Redesigning a minibinder against a Terriglobus nucleotidyl transferase

The target was a polymerase nucleotidyl transferase domain-containing protein from Terriglobus, possibly just one domain of it.

Target sequence: MNGRHEIDSRREQIEAICREHGVARLLVFGSVLRDDFNPDTSDIDLLVKFMPNVQKPWAGEYTDLQSAMEALFRRRVDVIPEGSIKNPYRLVNIEREQELLYAA

Starting minibinder: SKKEKIEALKEDIEWYENNIKEGKEESKEAKKKAEKEGEEAVKSFEKGLKKHLFYNYQQIKELEDLIKEIEKAQ

All structures and binding changes here came from a computer model's predictions, not from measurements.

Round 1 made the binder substitutions S44->N and K51->V in its second helix. S44 grazed target G60, T63 and D64, while K51 touched target T63, formed a salt bridge with D78 and hydrogen-bonded to Q66 and the V79 backbone. The variant came out far behind in the prediction, leaving the starting design as the incumbent. The model could not place it reliably, perhaps because valine lacks lysine's reach and charge.

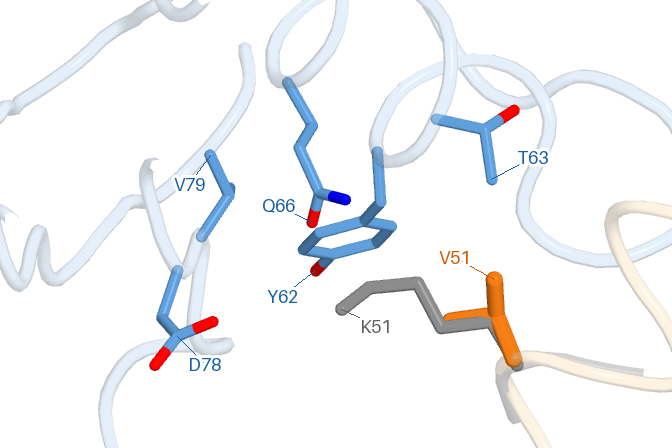
K51->V near target Q66, D78 and V79, with the old side chain gray, the new one orange and target residues blue. Only one of the repeated predictions is pictured each time, with dashes for its possible hydrogen bonds; some don't hold up in repeat predictions, and the text doesn't count them.

Round 2 combined G23->A, in the first helix, with L66->M, in the second. G23 brushed target W58, and L66 rested against target P88 and Y89. Computed binding went down. The binding position became uncertain, so no contacts could explain the drop.

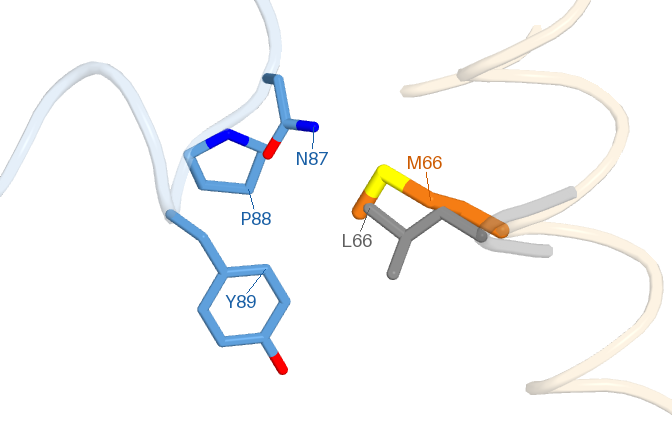
L66->M beside target N87, P88 and Y89.

Round 3 tried E46->K and Y55->F. E46 had no lasting target contact, while Y55 lay against target I80 and S84 and hydrogen-bonded to the latter. The predicted effect was strongly positive, and this became the incumbent. F55 kept the ring contacts without the hydrogen bonds, K46 stayed clear of the target, and binder L49 settled against target W58. A purely nonpolar ring may suit the surface by I80, though the charge reversal could also have contributed.

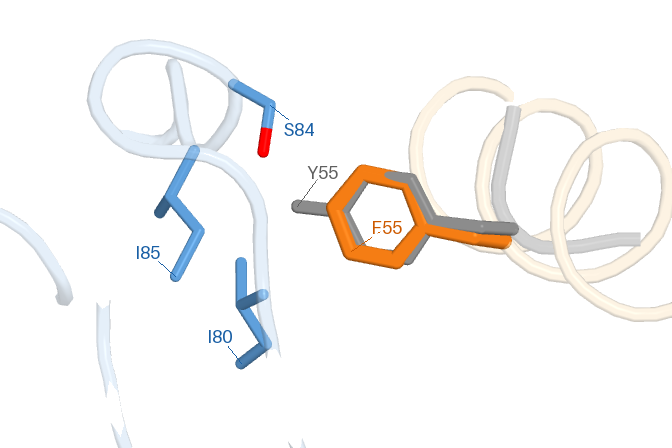
Y55->F beside target I80, S84 and I85.

Round 4 introduced G23->M and L49->Y, one on each helix. G23 skimmed target W58, and L49 leaned on it. The pair came out ahead in the prediction and was carried forward. Both new side chains pressed against W58, and Y49 made a backbone hydrogen bond with it. Binder F45 and H52 gained contacts with target A59 and Y62. Binder E26 and S27 left W58, and E26 traded its salt bridge with target K56 for simple contact. Covering the tryptophan with larger groups plausibly outweighed those losses.

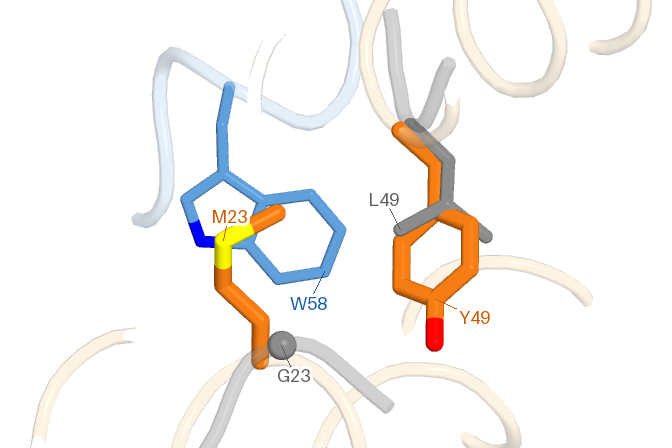
L49->Y and G23->M around target W58.

Round 5 made S44->A and G48->A. In the incumbent, S44 hydrogen-bonded to target D64, and the G48 backbone to target T63. Computed binding fell sharply. Both bonds disappeared, and binder F45 lost target A59. Alanine lacks serine's hydroxyl, and an added methyl at 48 may have kept the helix from approaching T63 closely.

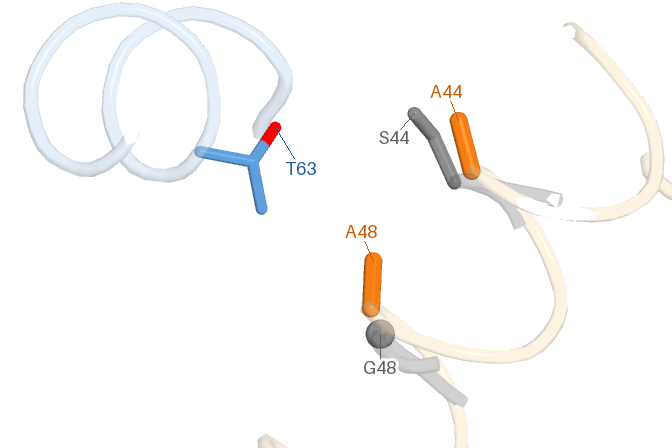
S44->A and G48->A near target T63, with the old binder laid onto the new pose.

Round 6 paired W15->E with E62->K. W15, in the first helix, lay across target S84 and K86. E62, in the second, hydrogen-bonded to target N87 and formed a salt bridge with R90. The predicted effect was heavily negative, with no dependable binding position. Losing a broad ring and putting a positive charge near an arginine were both plausible causes.

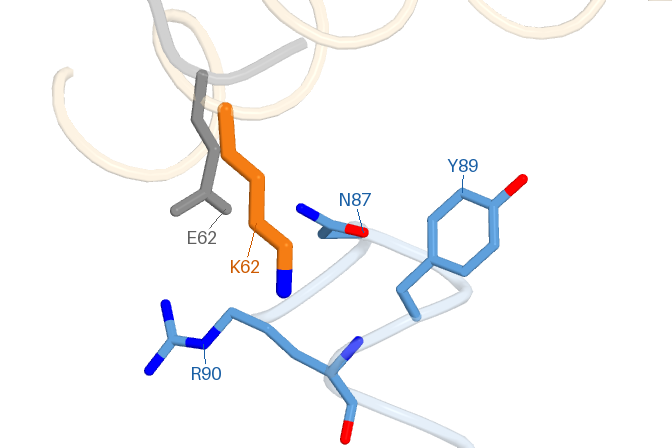
E62->K near target N87, Y89 and R90, with the variant laid onto the earlier design's pose.

Round 7 tested F45->W and F55->L. F45 touched target W58 and A59, and F55 touched target I80 and S84. This variant finished well behind in the prediction. W45 kept only A59, and L55 made no steady contact, suggesting that leucine was too short to stand in for the ring.

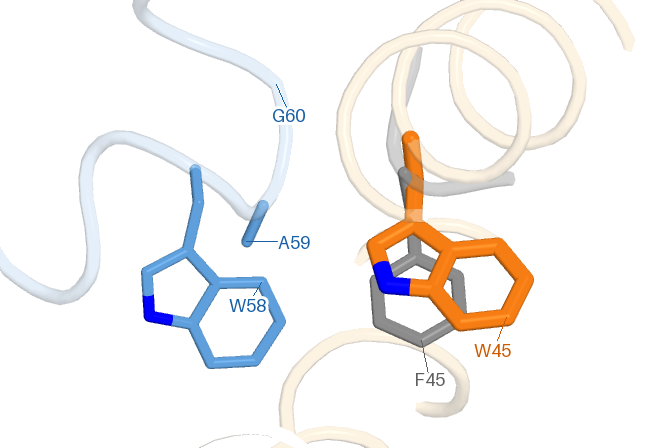
F45->W beside target W58, A59 and G60.

Round 8 brought K51->H and E62->R. The old residues formed salt bridges with target D78 and R90, respectively, and hydrogen bonds with Q66 and N87. Computed binding dropped steeply, and the model found no convincing placement. Histidine is shorter than lysine and mostly neutral, and arginine would repel R90, so both charge pairs were probably lost.

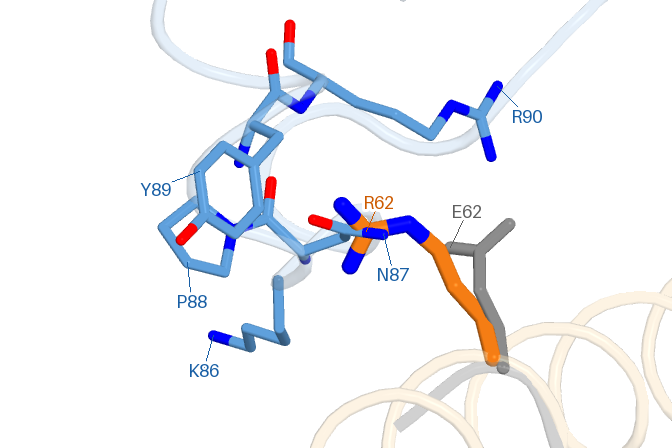
E62->R near target N87 and R90, with the variant laid onto the earlier design's pose.

Round 9 tried F55->Y and L63->H. F55 sat against target I80 and S84, and L63 against target N87. The predicted effect was large and negative. Y55 hydrogen-bonded to the S84 backbone but lost I80. H63 touched target K86 and N87, while binder L66 lost target P88. The extra polarity may have displaced useful nonpolar contacts.

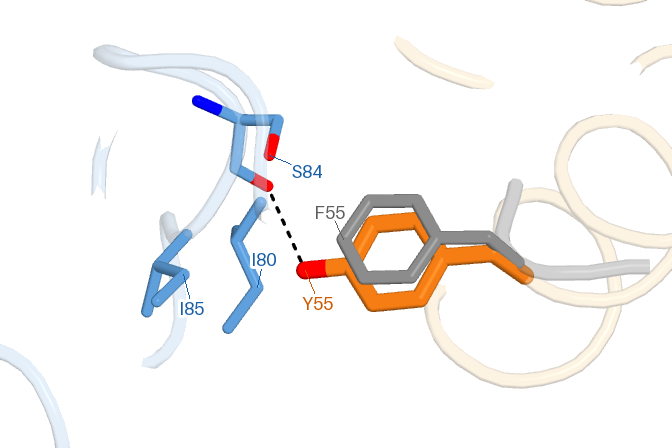
F55->Y beside target I80, S84 and I85.

Round 10 combined K47->R and L66->F. K47 lay along target T63, and L66 met target P88 and Y89. The prediction put the variant far behind. Its position on the target was unresolved, leaving it unclear which larger side chain was responsible.

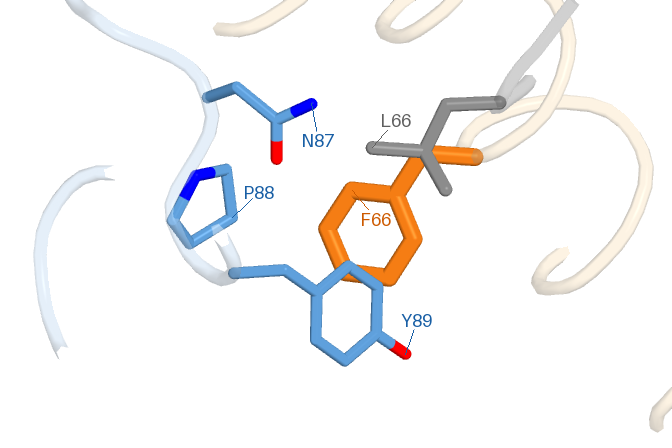
L66->F beside target N87, P88 and Y89.

Round 11 made Q59->D and L66->W. Q59 only brushed target S84 and R90, whereas L66 sat firmly against target P88 and Y89. Computed binding went down a long way, and no trustworthy complex emerged. Tryptophan may have been too bulky here, though the new acid could also have mattered.

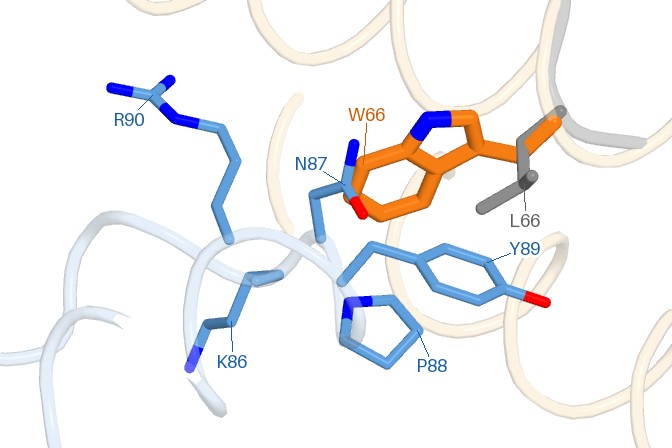
L66->W near target P88 and Y89, with the variant laid onto the earlier design's pose.

Round 12 tested Y49->F and L63->M. Y49 held target W58 through side-chain contact and a backbone hydrogen bond, and L63 touched target N87. The predicted effect was strongly negative. F49 lost its hold on W58, and although M63 reached both target K86 and N87, binder L66 lost target P88. A missing hydroxyl does not directly explain a lost backbone bond, so the helix may have shifted.

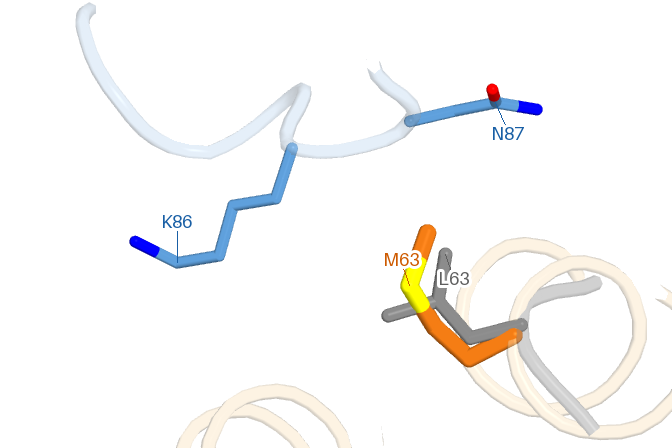
L63->M beside target K86 and N87.

Round 13 paired Y16->F with Y49->M. Y16, in the first helix, touched target S84 and K86 and hydrogen-bonded to their backbone, while Y49 engaged target W58. The design fell far behind in the prediction. F16 kept only its K86 contact, and M49 touched W58 without the backbone bond. The Y16 hydroxyl probably helped anchor the target loop.

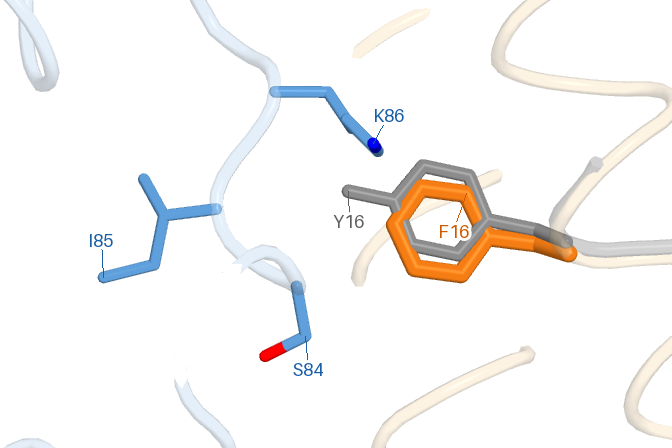
Y16->F beside target S84, I85 and K86.

Round 14 introduced E26->V and E62->N. E26 rested on target K56, and E62 engaged target N87 and R90. Computed binding declined steeply, with no reliable placement. Asparagine can hydrogen-bond but cannot form a salt bridge with R90, one possible reason.

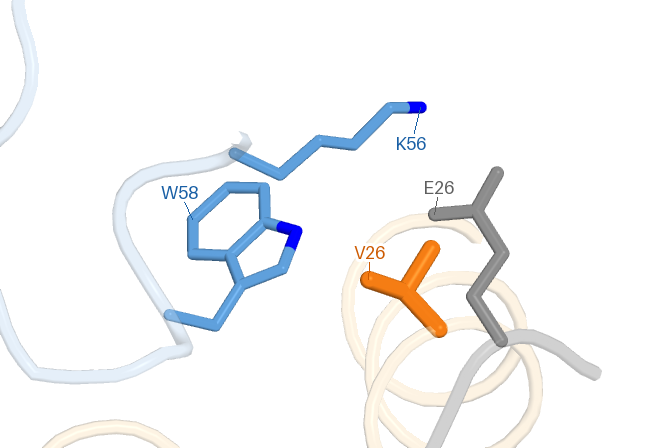
E26->V near target K56 and W58.

Round 15 tried E26->Q with L66->F, where the old residues touched target K56 and the target P88 and Y89 pair, respectively. The predicted effect was again very negative. Q26 lost K56, while F66 kept both neighbors and binder L9 gained target P88. Phenylalanine could thus be accommodated, but both variants carrying it fared poorly, for reasons the contacts did not settle.

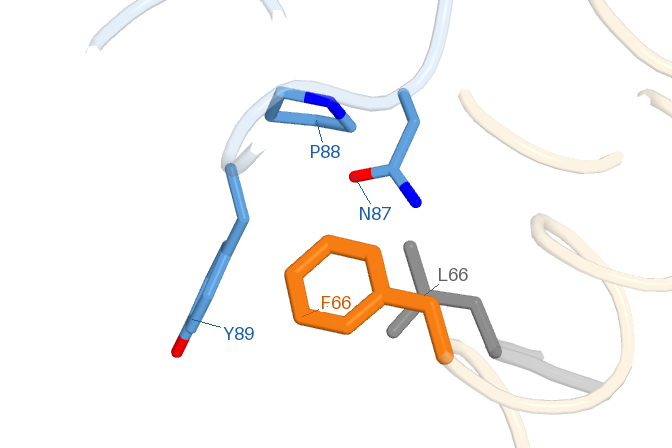
L66->F next to target N87, P88 and Y89.

Round 16 made E62->D and L63->Y. Both old residues touched target N87, and E62 also paired with R90. The variant trailed badly in the prediction and could not be placed with confidence. Aspartate kept the charge but may have lacked the reach, or tyrosine may have crowded the loop.

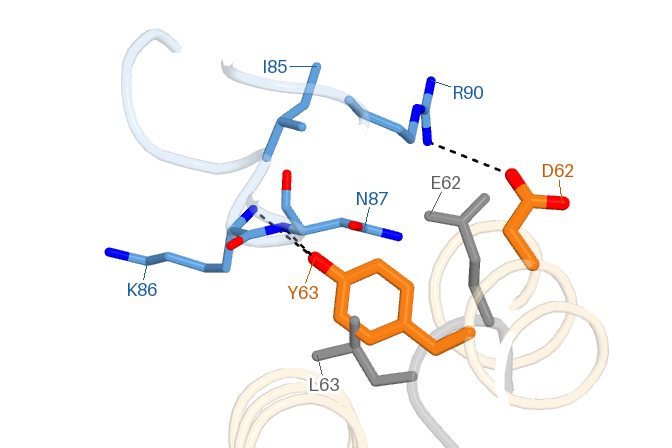
L63->Y and E62->D near target K86, N87 and R90.

Round 17 combined M23->V and E26->Y in the first helix. M23 lay against target W58, and E26 against target K56. Computed binding went down. Each replacement kept the same partner, so the contacts offered no explanation, though valine may have covered W58 less fully.

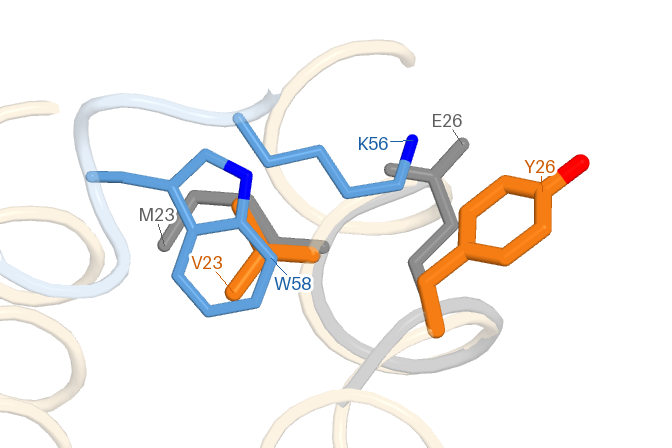
E26->Y and M23->V beside target K56 and W58.

Round 18 tested S44->E and F55->Y. S44 hydrogen-bonded to target D64, and F55 met target I80 and S84. The predicted effect was sharply negative, and the binding position was uncertain. Glutamate would likely repel D64, and tyrosine had also accompanied the drop in round 9.

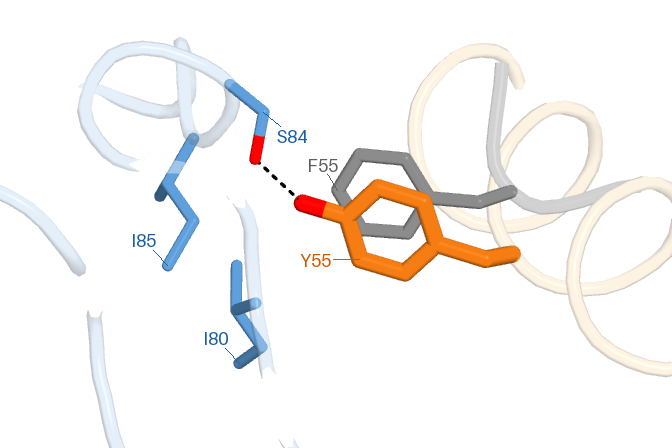
F55->Y next to target I80, S84 and I85.

Round 19 made E26->W and S27->R. E26 touched target K56, and S27 grazed target W58. This pair came out ahead in the prediction and became the incumbent. W26 spanned K56 and W58, while R27 still only grazed W58. Binder A30 gained W58 as F45 lost it, and binder S44 gained target T63. The broad ring bridging two target residues seemed the likelier cause, although it was never tested alone.

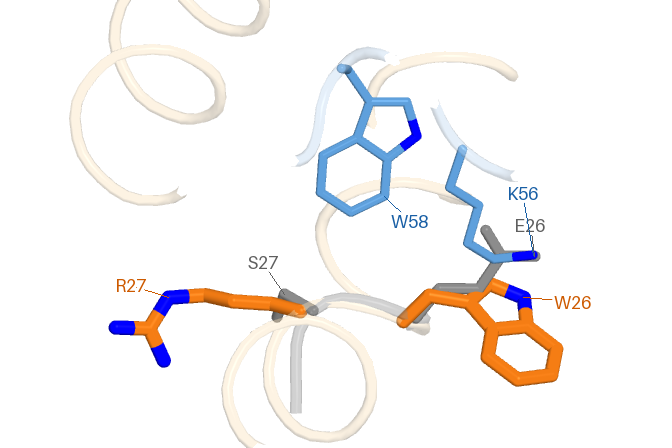
E26->W and S27->R beside target K56 and W58.

That design was the best overall, far ahead of the start in predicted binding and with a confidently modelled interface. It carried G23->M, E26->W, S27->R, E46->K, L49->Y and Y55->F.

Final minibinder: SKKEKIEALKEDIEWYENNIKEMKEWRKEAKKKAEKEGEEAVKSFKKGYKKHLFFNYQQIKELEDLIKEIEKAQ

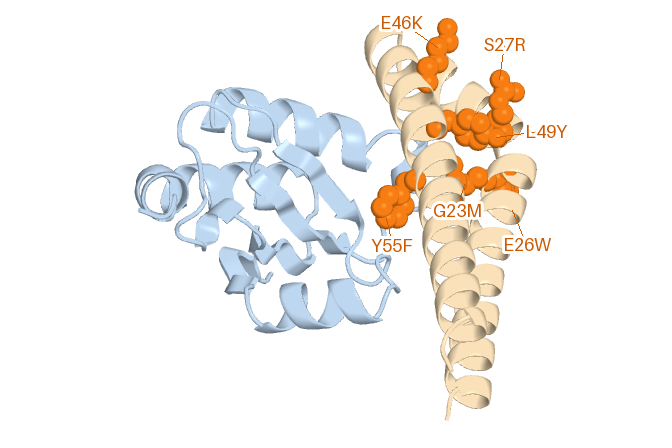
The final complex, with the target pale blue, the binder pale orange and side chains that differ from the start as orange spheres.

Because substitutions always came in pairs, preferences at single positions remain inferences. The predictions favored surrounding target W58 with large nonpolar or aromatic binder side chains: methionine at 23, tryptophan at 26 and tyrosine at 49. Along the target stretch from I80 to Y89, they favored phenylalanine at binder position 55, tryptophan at 15, a hydrogen-bonding tyrosine at 16, and leucines at 63 and 66.

For polar contacts, the predictions favored binder K51 opposite target D78 and Q66, and binder E62 opposite target R90 and N87. Near target T63 and D64, they favored a small hydrogen-bonding serine at 44 and glycine at 48. On this computed evidence, the changes to avoid are shortening, neutralizing or reversing the salt-bridging residues, enlarging positions 44, 48, 63 or 66, and giving up the rings at 15, 49 and 55 or the hydroxyl at 16.